# Nanobody substitutions at a strand-and-loop site on a CENP-V/GFA domain-containing protein

The site on this CENP-V/GFA domain-containing protein from Rhodospirillales posed a problem of mixed chemistry. Its strands and loops placed hydrophobic side chains beside acidic, basic and backbone polar groups, so a binder had to cover nonpolar surface without stranding polar atoms away from water. Every structure and binding outcome described here was computed, and none was measured.

Target sequence: MSEGFLTGRCACGAFRYCFDPTGAVTDYCHCETCRRWSGAPVTAWAQVPRDRFEILAGTTKTFRSSPAAERHFCPECGSPVYMSGGDTIGIMLGTVDDASGLSPTAHGFETARLAWLHIEDGLPRWPKAPPYDEK

Starting nanobody sequence: QVQLQESGGGLVQPGGSLRLSCAASGSGISTKAMGWYRQAPGKQREQVATISSLGVIFYADSVKGRFTISRDNAKNTVYLQMNSLKPEDTAVYYCNARNKGDPSDSGGSWGQGTQVTVSS

This is the structural model for those sequences.
């Protein structure tokens, strides 16, 4: 049995996945697209190479939010679950069963942050994407 | 791409057991998520059990504790051990293979199916 693999699901449980979190890049995203898609004032993500992500049950519908990005959500309950683009998968941390080891390490798109949202964590804050990957 | 062939189906009494096999050819399964699905007459195909390329397993609630999925990458084969069978398990059982990170819900490869009938 491999250690360090994490599982996750949509709210209703119809869509389930697993991933290898080794080397995951974690951040908050304040961008308008993430806020509108999720309905939340901020989102948090774990990004892994595409070949570390596997679907265990169910299907998703897609929304192509840019030429480089497809956002996946559960057709039964609407949960935003992950984003695919290029060679990476961005997993919505709120859908991970045990995300305790995946705390964000930076804030992206800080210039789009809602002014009343205060997260005082001392982490780096970038006006656009953190300098590690595209969204 | 990968071709899948199921075997081991048949007629069994309630409470009985069957072992299904899914032999793959054309490519290896070591990097693929493998699964068993089933479809009863007039119903939608439903997931039964999935085993990821890395050994993470998920079962549908209706079969937990009764069915066991396993894979033998060296033999390019996936198994479903079905114990304590019930009439509600009657269906055509299909093997499925999907590549890692494939976003398409129409993707992957399917076998032709094997009939399992649980009846007294």

Residues are numbered sequentially along each chain, without an antibody numbering scheme. In the starting model, the binder's CDR2 lay against target Phe5, Arg16, Cys18, Glu54, Leu56 and Ala57, while CDR3 met target Arg50, Asp51, Phe53 and Glu54. Each design carried one substitution in the binder and was compared with its parent, the best design up to that point.

## 1. p.Asp102Tyr

The p.Asp102Tyr substitution appeared to hurt predicted binding. In CDR3, Asp102 had only grazed target Ile55, whereas the tyrosine lay against target Arg50. Binder Gln47 and Lys100 also gained hydrogen bonds to the target backbone, so the contacts did not explain the decline.

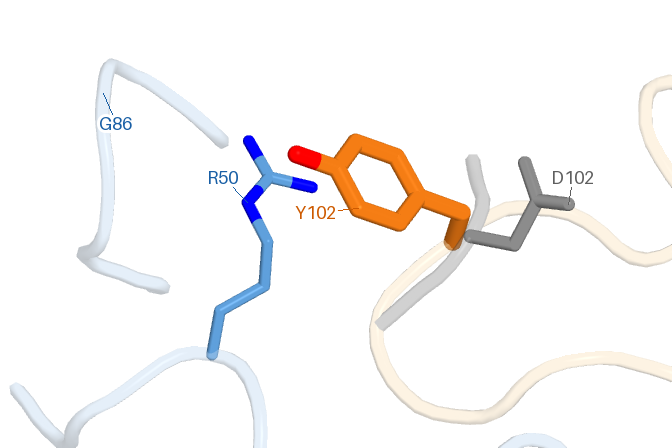
The p.Asp102Tyr substitution near target Arg50 and Gly86, with the old side chain in gray, the new one in orange and target residues in blue. Here and below, any dashes link polar atoms that lie close in one sampled model; the text counts only contacts that most of the models share.

## 2. p.Lys100Pro

With p.Lys100Pro in place, predicted binding fell. Both residues touched target Asp51 and Glu54 from CDR3. Proline, however, offered no positive charge to these acidic neighbours and would restrict the loop backbone, either of which could have been costly.

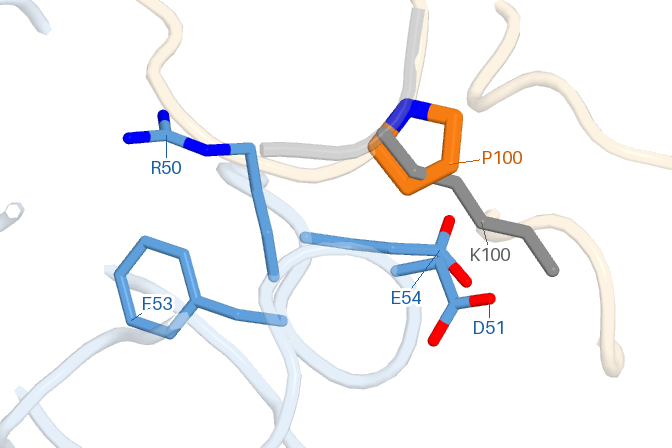
The p.Lys100Pro substitution with target Arg50, Asp51, Phe53 and Glu54.

## 3. p.Ser53Asn

The binder bearing p.Ser53Asn was predicted to bind far less well than the parent. Ser53, in CDR2, had hydrogen-bonded to target Glu54 through both backbone and side chain. The asparagine variant could not be placed reliably on the target, leaving its contacts unknown. The larger amide may not have fitted where the hydroxyl did.

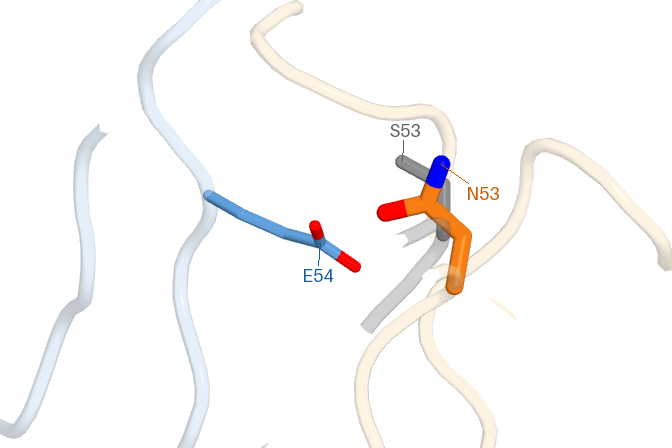
The p.Ser53Asn substitution with target Glu54.

## 4. p.Leu54Val

Relative to the parent, the p.Leu54Val variant was computed to be the stronger binder. This CDR2 position rested against target Phe5 before and after, so the contacts did not account for the gain. The shorter, branched hydrophobe may have sat more comfortably beside the ring. This design became the parent.

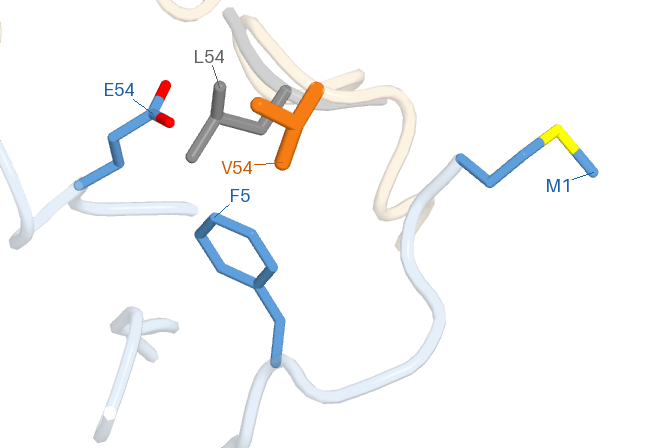
The p.Leu54Val substitution with target Met1, Phe5 and Glu54.

## 5. p.Ser52Tyr

The p.Ser52Tyr substitution appeared to hurt predicted binding severely. Ser52, in CDR2, had made only marginal contact with target Cys18, Glu54 and Leu56, and the tyrosine variant yielded no dependable model of the complex. The serine probably occupied a space too tight for an aromatic ring.

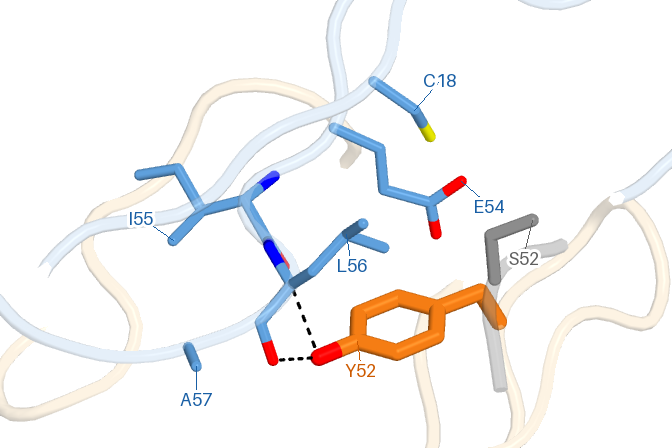
The p.Ser52Tyr substitution with target Cys18, Glu54, Ile55, Leu56 and Ala57.

## 6. p.Pro103Thr

With p.Pro103Thr in place, predicted binding stayed about level. Pro103, in CDR3, had no persistent target contact, while threonine hydrogen-bonded to target Arg50 and touched Phe53 and Tyr82. The loss of a hydrogen bond between binder Arg98 and the target Gly58 backbone may have offset these additions. The parent was retained.

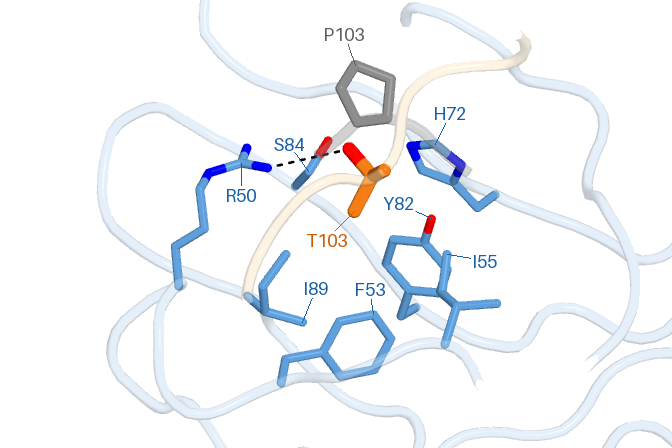
The p.Pro103Thr substitution with target residues including Arg50, Phe53 and Tyr82.

## 7. p.Ser104Val

The binder bearing p.Ser104Val was expected to bind less well than the parent. Ser104, in CDR3, had touched target Phe15 and hydrogen-bonded to Thr60. Valine, which has no hydroxyl, lay against target Ala57 instead, and binder Arg98 switched its hydrogen bond from the backbone of target Gly58 to that of Ile55. A small polar residue seemed better suited to this part of the loop.

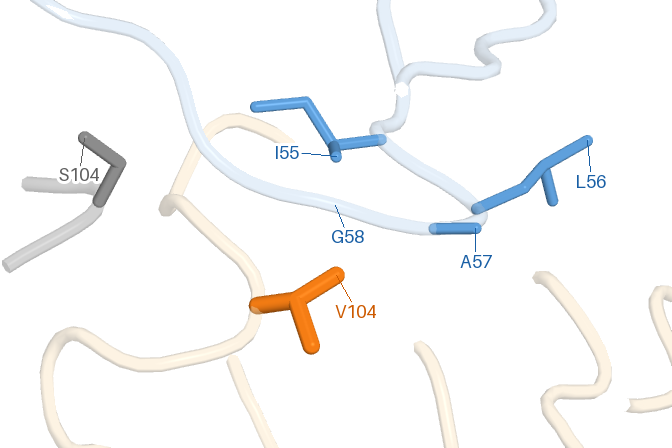
The p.Ser104Val substitution with target Ile55, Leu56, Ala57 and Gly58, the old binder superimposed on the new pose.

## 8. p.Ala33Thr

Against the parent, the p.Ala33Thr variant was predicted to be the stronger binder. Ala33, in CDR1, had only brushed target Glu54 and Ile55, whereas threonine hydrogen-bonded to Glu54. Binder Gln47 and Lys100 gained hydrogen bonds to the backbones of target Leu56 and Asp51, respectively, although Arg98 lost its bond to target Gly58. A further compact donor for the carboxylate plausibly explained the gain. This design became the parent, retaining Val54.

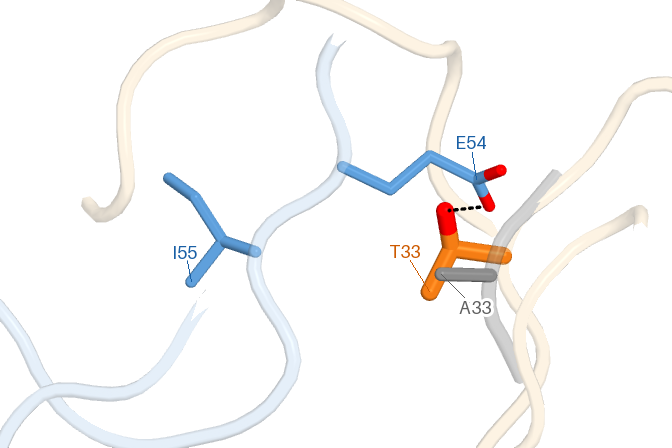
The p.Ala33Thr substitution with target Glu54 and Ile55.

## 9. p.Phe58Leu

The p.Phe58Leu substitution seemed to make little difference to predicted binding. Phe58, in CDR2, had covered target Arg16 and Ala57, and leucine covered Arg16 and Leu56. A sizeable aliphatic group apparently served about as well as the phenyl ring on this patch. The parent kept its phenylalanine.

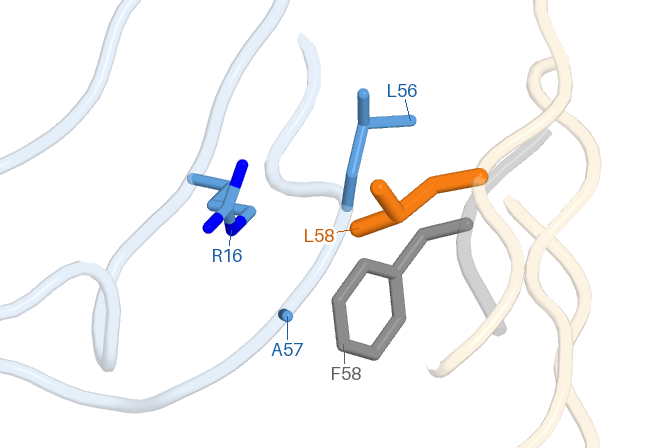
The p.Phe58Leu substitution with target Arg16, Leu56 and Ala57.

## 10. p.Phe58Asn

With p.Phe58Asn in place, predicted binding fell sharply. Asparagine touched target Leu56 but gave up the contacts with Arg16 and Ala57. Given that leucine had been tolerated, the likely cause was the loss of hydrophobic character rather than of aromaticity.

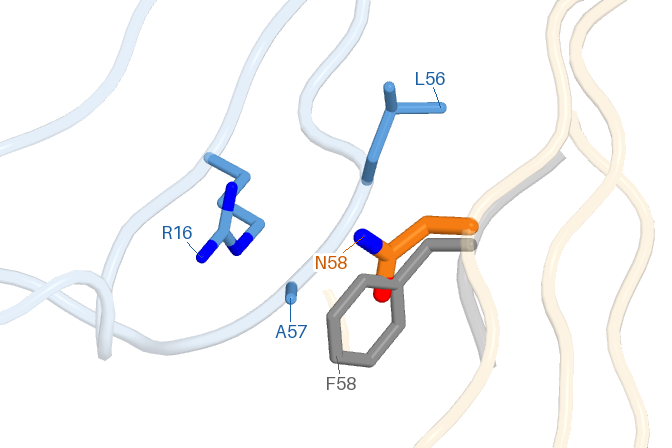
The p.Phe58Asn substitution with target Arg16, Leu56 and Ala57.

## 11. p.Ser53Asp

The binder bearing p.Ser53Asp was modelled as binding far less well than the parent. Aspartate kept the backbone hydrogen bond to target Glu54 but replaced the side-chain bond with a close approach of like charges. CDR3 also rearranged, with Gly101 losing its backbone pairing to target Phe53 and Lys100 pairing with target Ile55. Repulsion probably compounded the loss of the serine hydroxyl.

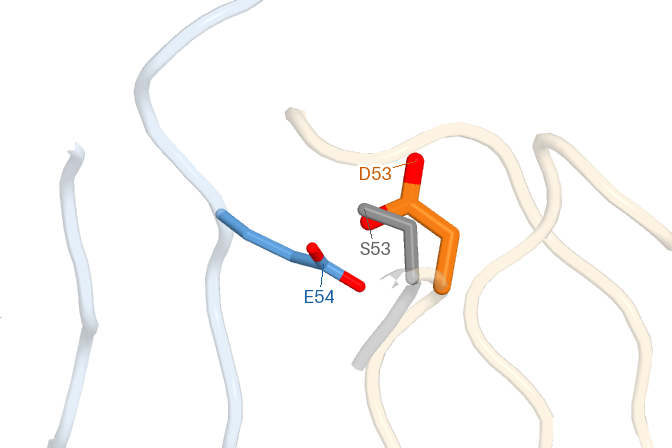
The p.Ser53Asp substitution with target Glu54.

## 12. p.Val56Thr

Compared with the parent, the p.Val56Thr variant was predicted to be the weaker binder. Val56, in CDR2, had nestled among target Phe5, Cys18 and Leu56, and threonine kept only the latter two. Because these side chains are similar in shape, the penalty probably came from placing a hydroxyl on a nonpolar patch.

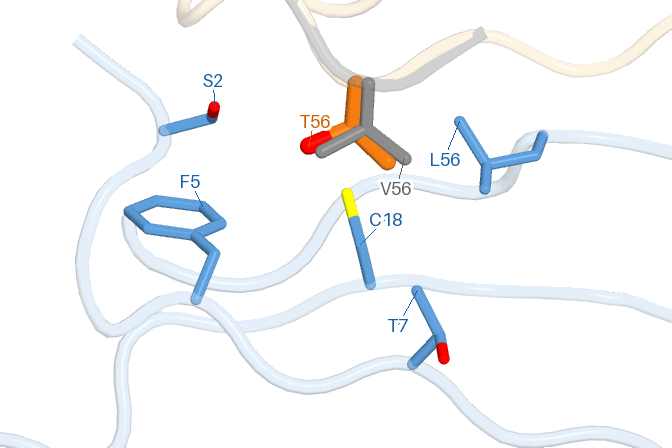
The p.Val56Thr substitution with target Ser2, Phe5, Thr7, Cys18 and Leu56.

## 13. p.Val54Glu

The p.Val54Glu substitution appeared to impair predicted binding. Glutamate still touched target Phe5, but binder Gln47 and Val56 lost their contacts with target Leu56, which Phe58 now met. Leucine, valine and glutamate had all reached Phe5, suggesting that a compact, nonpolar side chain mattered more than contact alone.

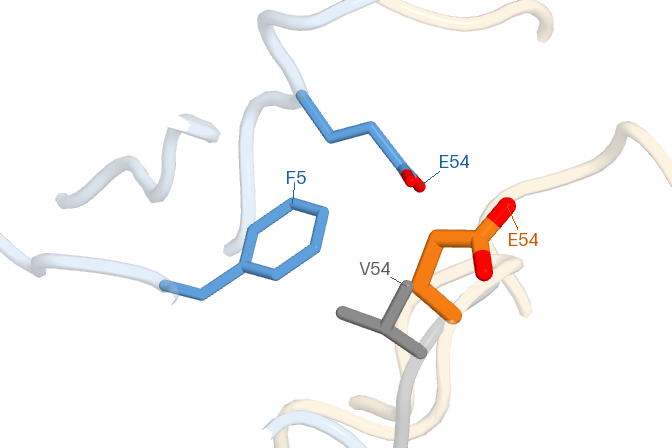
The p.Val54Glu substitution with target Phe5 and Glu54.

## 14. p.Lys100Ala

With p.Lys100Ala in place, predicted binding declined. Lys100 had lain along target Asp51 and Glu54 and hydrogen-bonded to the Asp51 backbone. Alanine merely touched Asp51. Together with the proline result, this suggested that the long, cationic side chain was itself valuable beside the acidic pair.

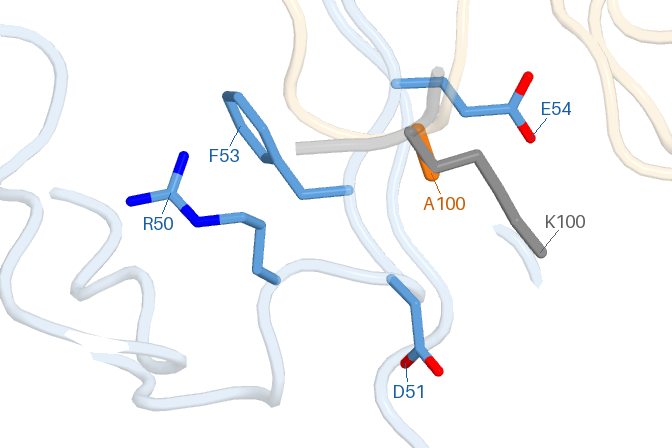
The p.Lys100Ala substitution with target Arg50, Asp51, Phe53 and Glu54.

## 15. p.Gly101Tyr

The binder bearing p.Gly101Tyr was expected to bind about as well as the parent. The backbone of Gly101, in CDR3, had hydrogen-bonded to target Arg50 and Phe53, while tyrosine instead lay against Asp51 and Phe53. Binder Thr33 also exchanged its bond to target Glu54 for one to the Ile55 backbone. New packing may have balanced the lost bonds, and the substitution was not carried forward.

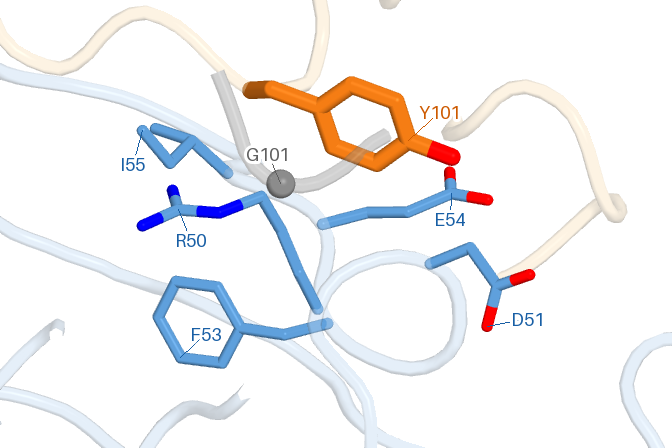
The p.Gly101Tyr substitution with target Arg50, Asp51, Phe53, Glu54 and Ile55.

## 16. p.Pro103Leu

Relative to the parent, the p.Pro103Leu variant was computed to be a roughly equal binder. Proline had skimmed target Ile55, His72 and Tyr82, whereas leucine settled against Arg50, Phe53, Tyr82 and Ile89. Binder Gln47 and Lys100 lost their hydrogen bonds to the target backbone. As with threonine, gains here seemed to be offset elsewhere, and the parent was retained.

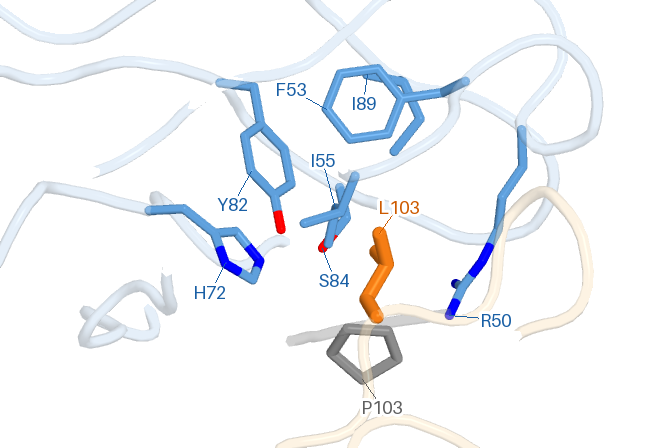
The p.Pro103Leu substitution with target residues including Arg50, Phe53, Tyr82 and Ile89.

## 17. p.Ser53Glu

The p.Ser53Glu substitution appeared to weaken predicted binding greatly. Only the backbone hydrogen bond to target Glu54 survived, and CDR3 rearranged much as it had with aspartate. Since neutral asparagine had also fared very poorly, charge was unlikely to be the whole explanation. The position seemed to need serine's small size and hydroxyl donor.

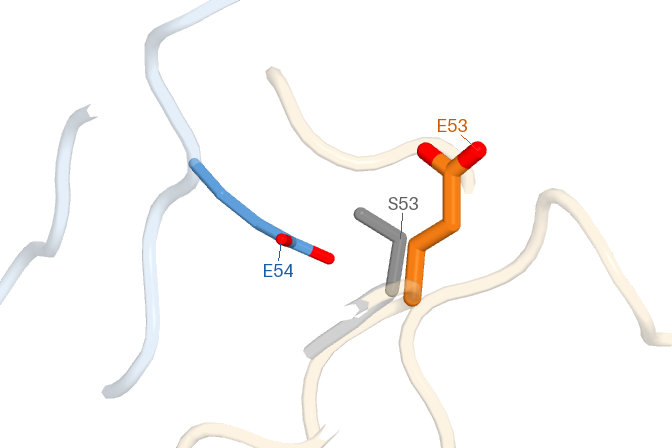
The p.Ser53Glu substitution with target Glu54.

## 18. p.Phe58Trp

With p.Phe58Trp in place, predicted binding rose. Tryptophan kept the contact with target Ala57 but not that with Arg16, and the binder's framework residue Gln47 gained a hydrogen bond to the target Gly58 backbone. The broad indole fitted the apparent preference for hydrophobic bulk here, although the gain may have come partly through Gln47. This substitution was kept.

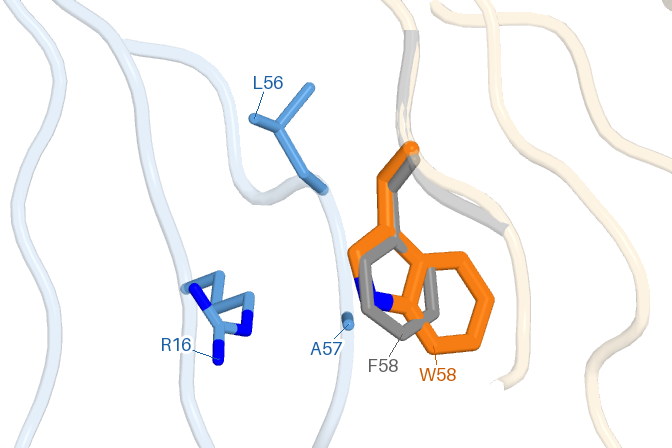
The p.Phe58Trp substitution with target Arg16, Leu56 and Ala57.

## The resulting design

The best design overall combined p.Ala33Thr, p.Leu54Val and p.Phe58Trp. It was predicted to bind far better than the starting nanobody, and its interface was modelled with confidence.

Final nanobody sequence: QVQLQESGGGLVQPGGSLRLSCAASGSGISTKTMGWYRQAPGKQREQVATISSVGVIWYADSVKGRFTISRDNAKNTVYLQMNSLKPEDTAVYYCNARNKGDPSDSGGSWGQGTQVTVSS

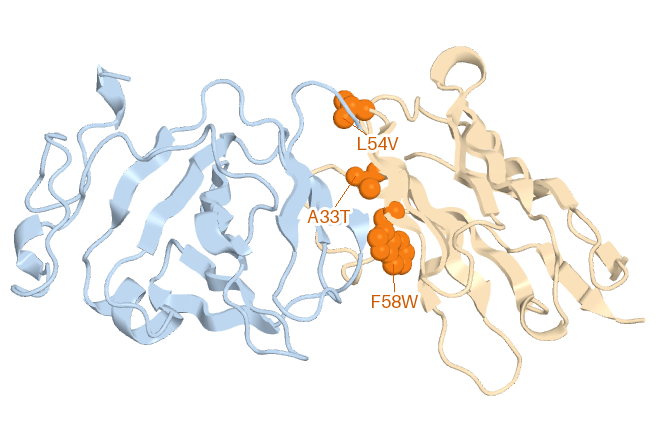
The final complex, with the target in pale blue, the binder in pale orange and side chains that differ from the start as orange spheres.

## What the target wanted from a binder

The predictions favored small hydroxyl donors around target Glu54, supplied by binder Ser53 and Thr33, and a long cationic residue, Lys100, beside target Asp51 and Glu54. On the nonpolar surface they favored valines at binder positions 54 and 56, facing target Phe5, Cys18 and Leu56, and a large hydrophobe at position 58 over target Ala57, with tryptophan the best of those tried.

Binder Gln47, Thr50, Arg98 and Ser104 completed the modelled interface by hydrogen-bonding to the target backbone from Ile55 to Gly58, although of these only Ser104 was varied. Positions 101 and 103 tolerated the replacements tried, but their new contacts brought no predicted benefit.

The predictions weighed most heavily against an amide or acid at binder position 53, an aromatic ring at 52 and a small polar residue at 58. They also disfavored glutamate at 54, threonine at 56, tyrosine at 102, valine at 104 and the loss of Lys100.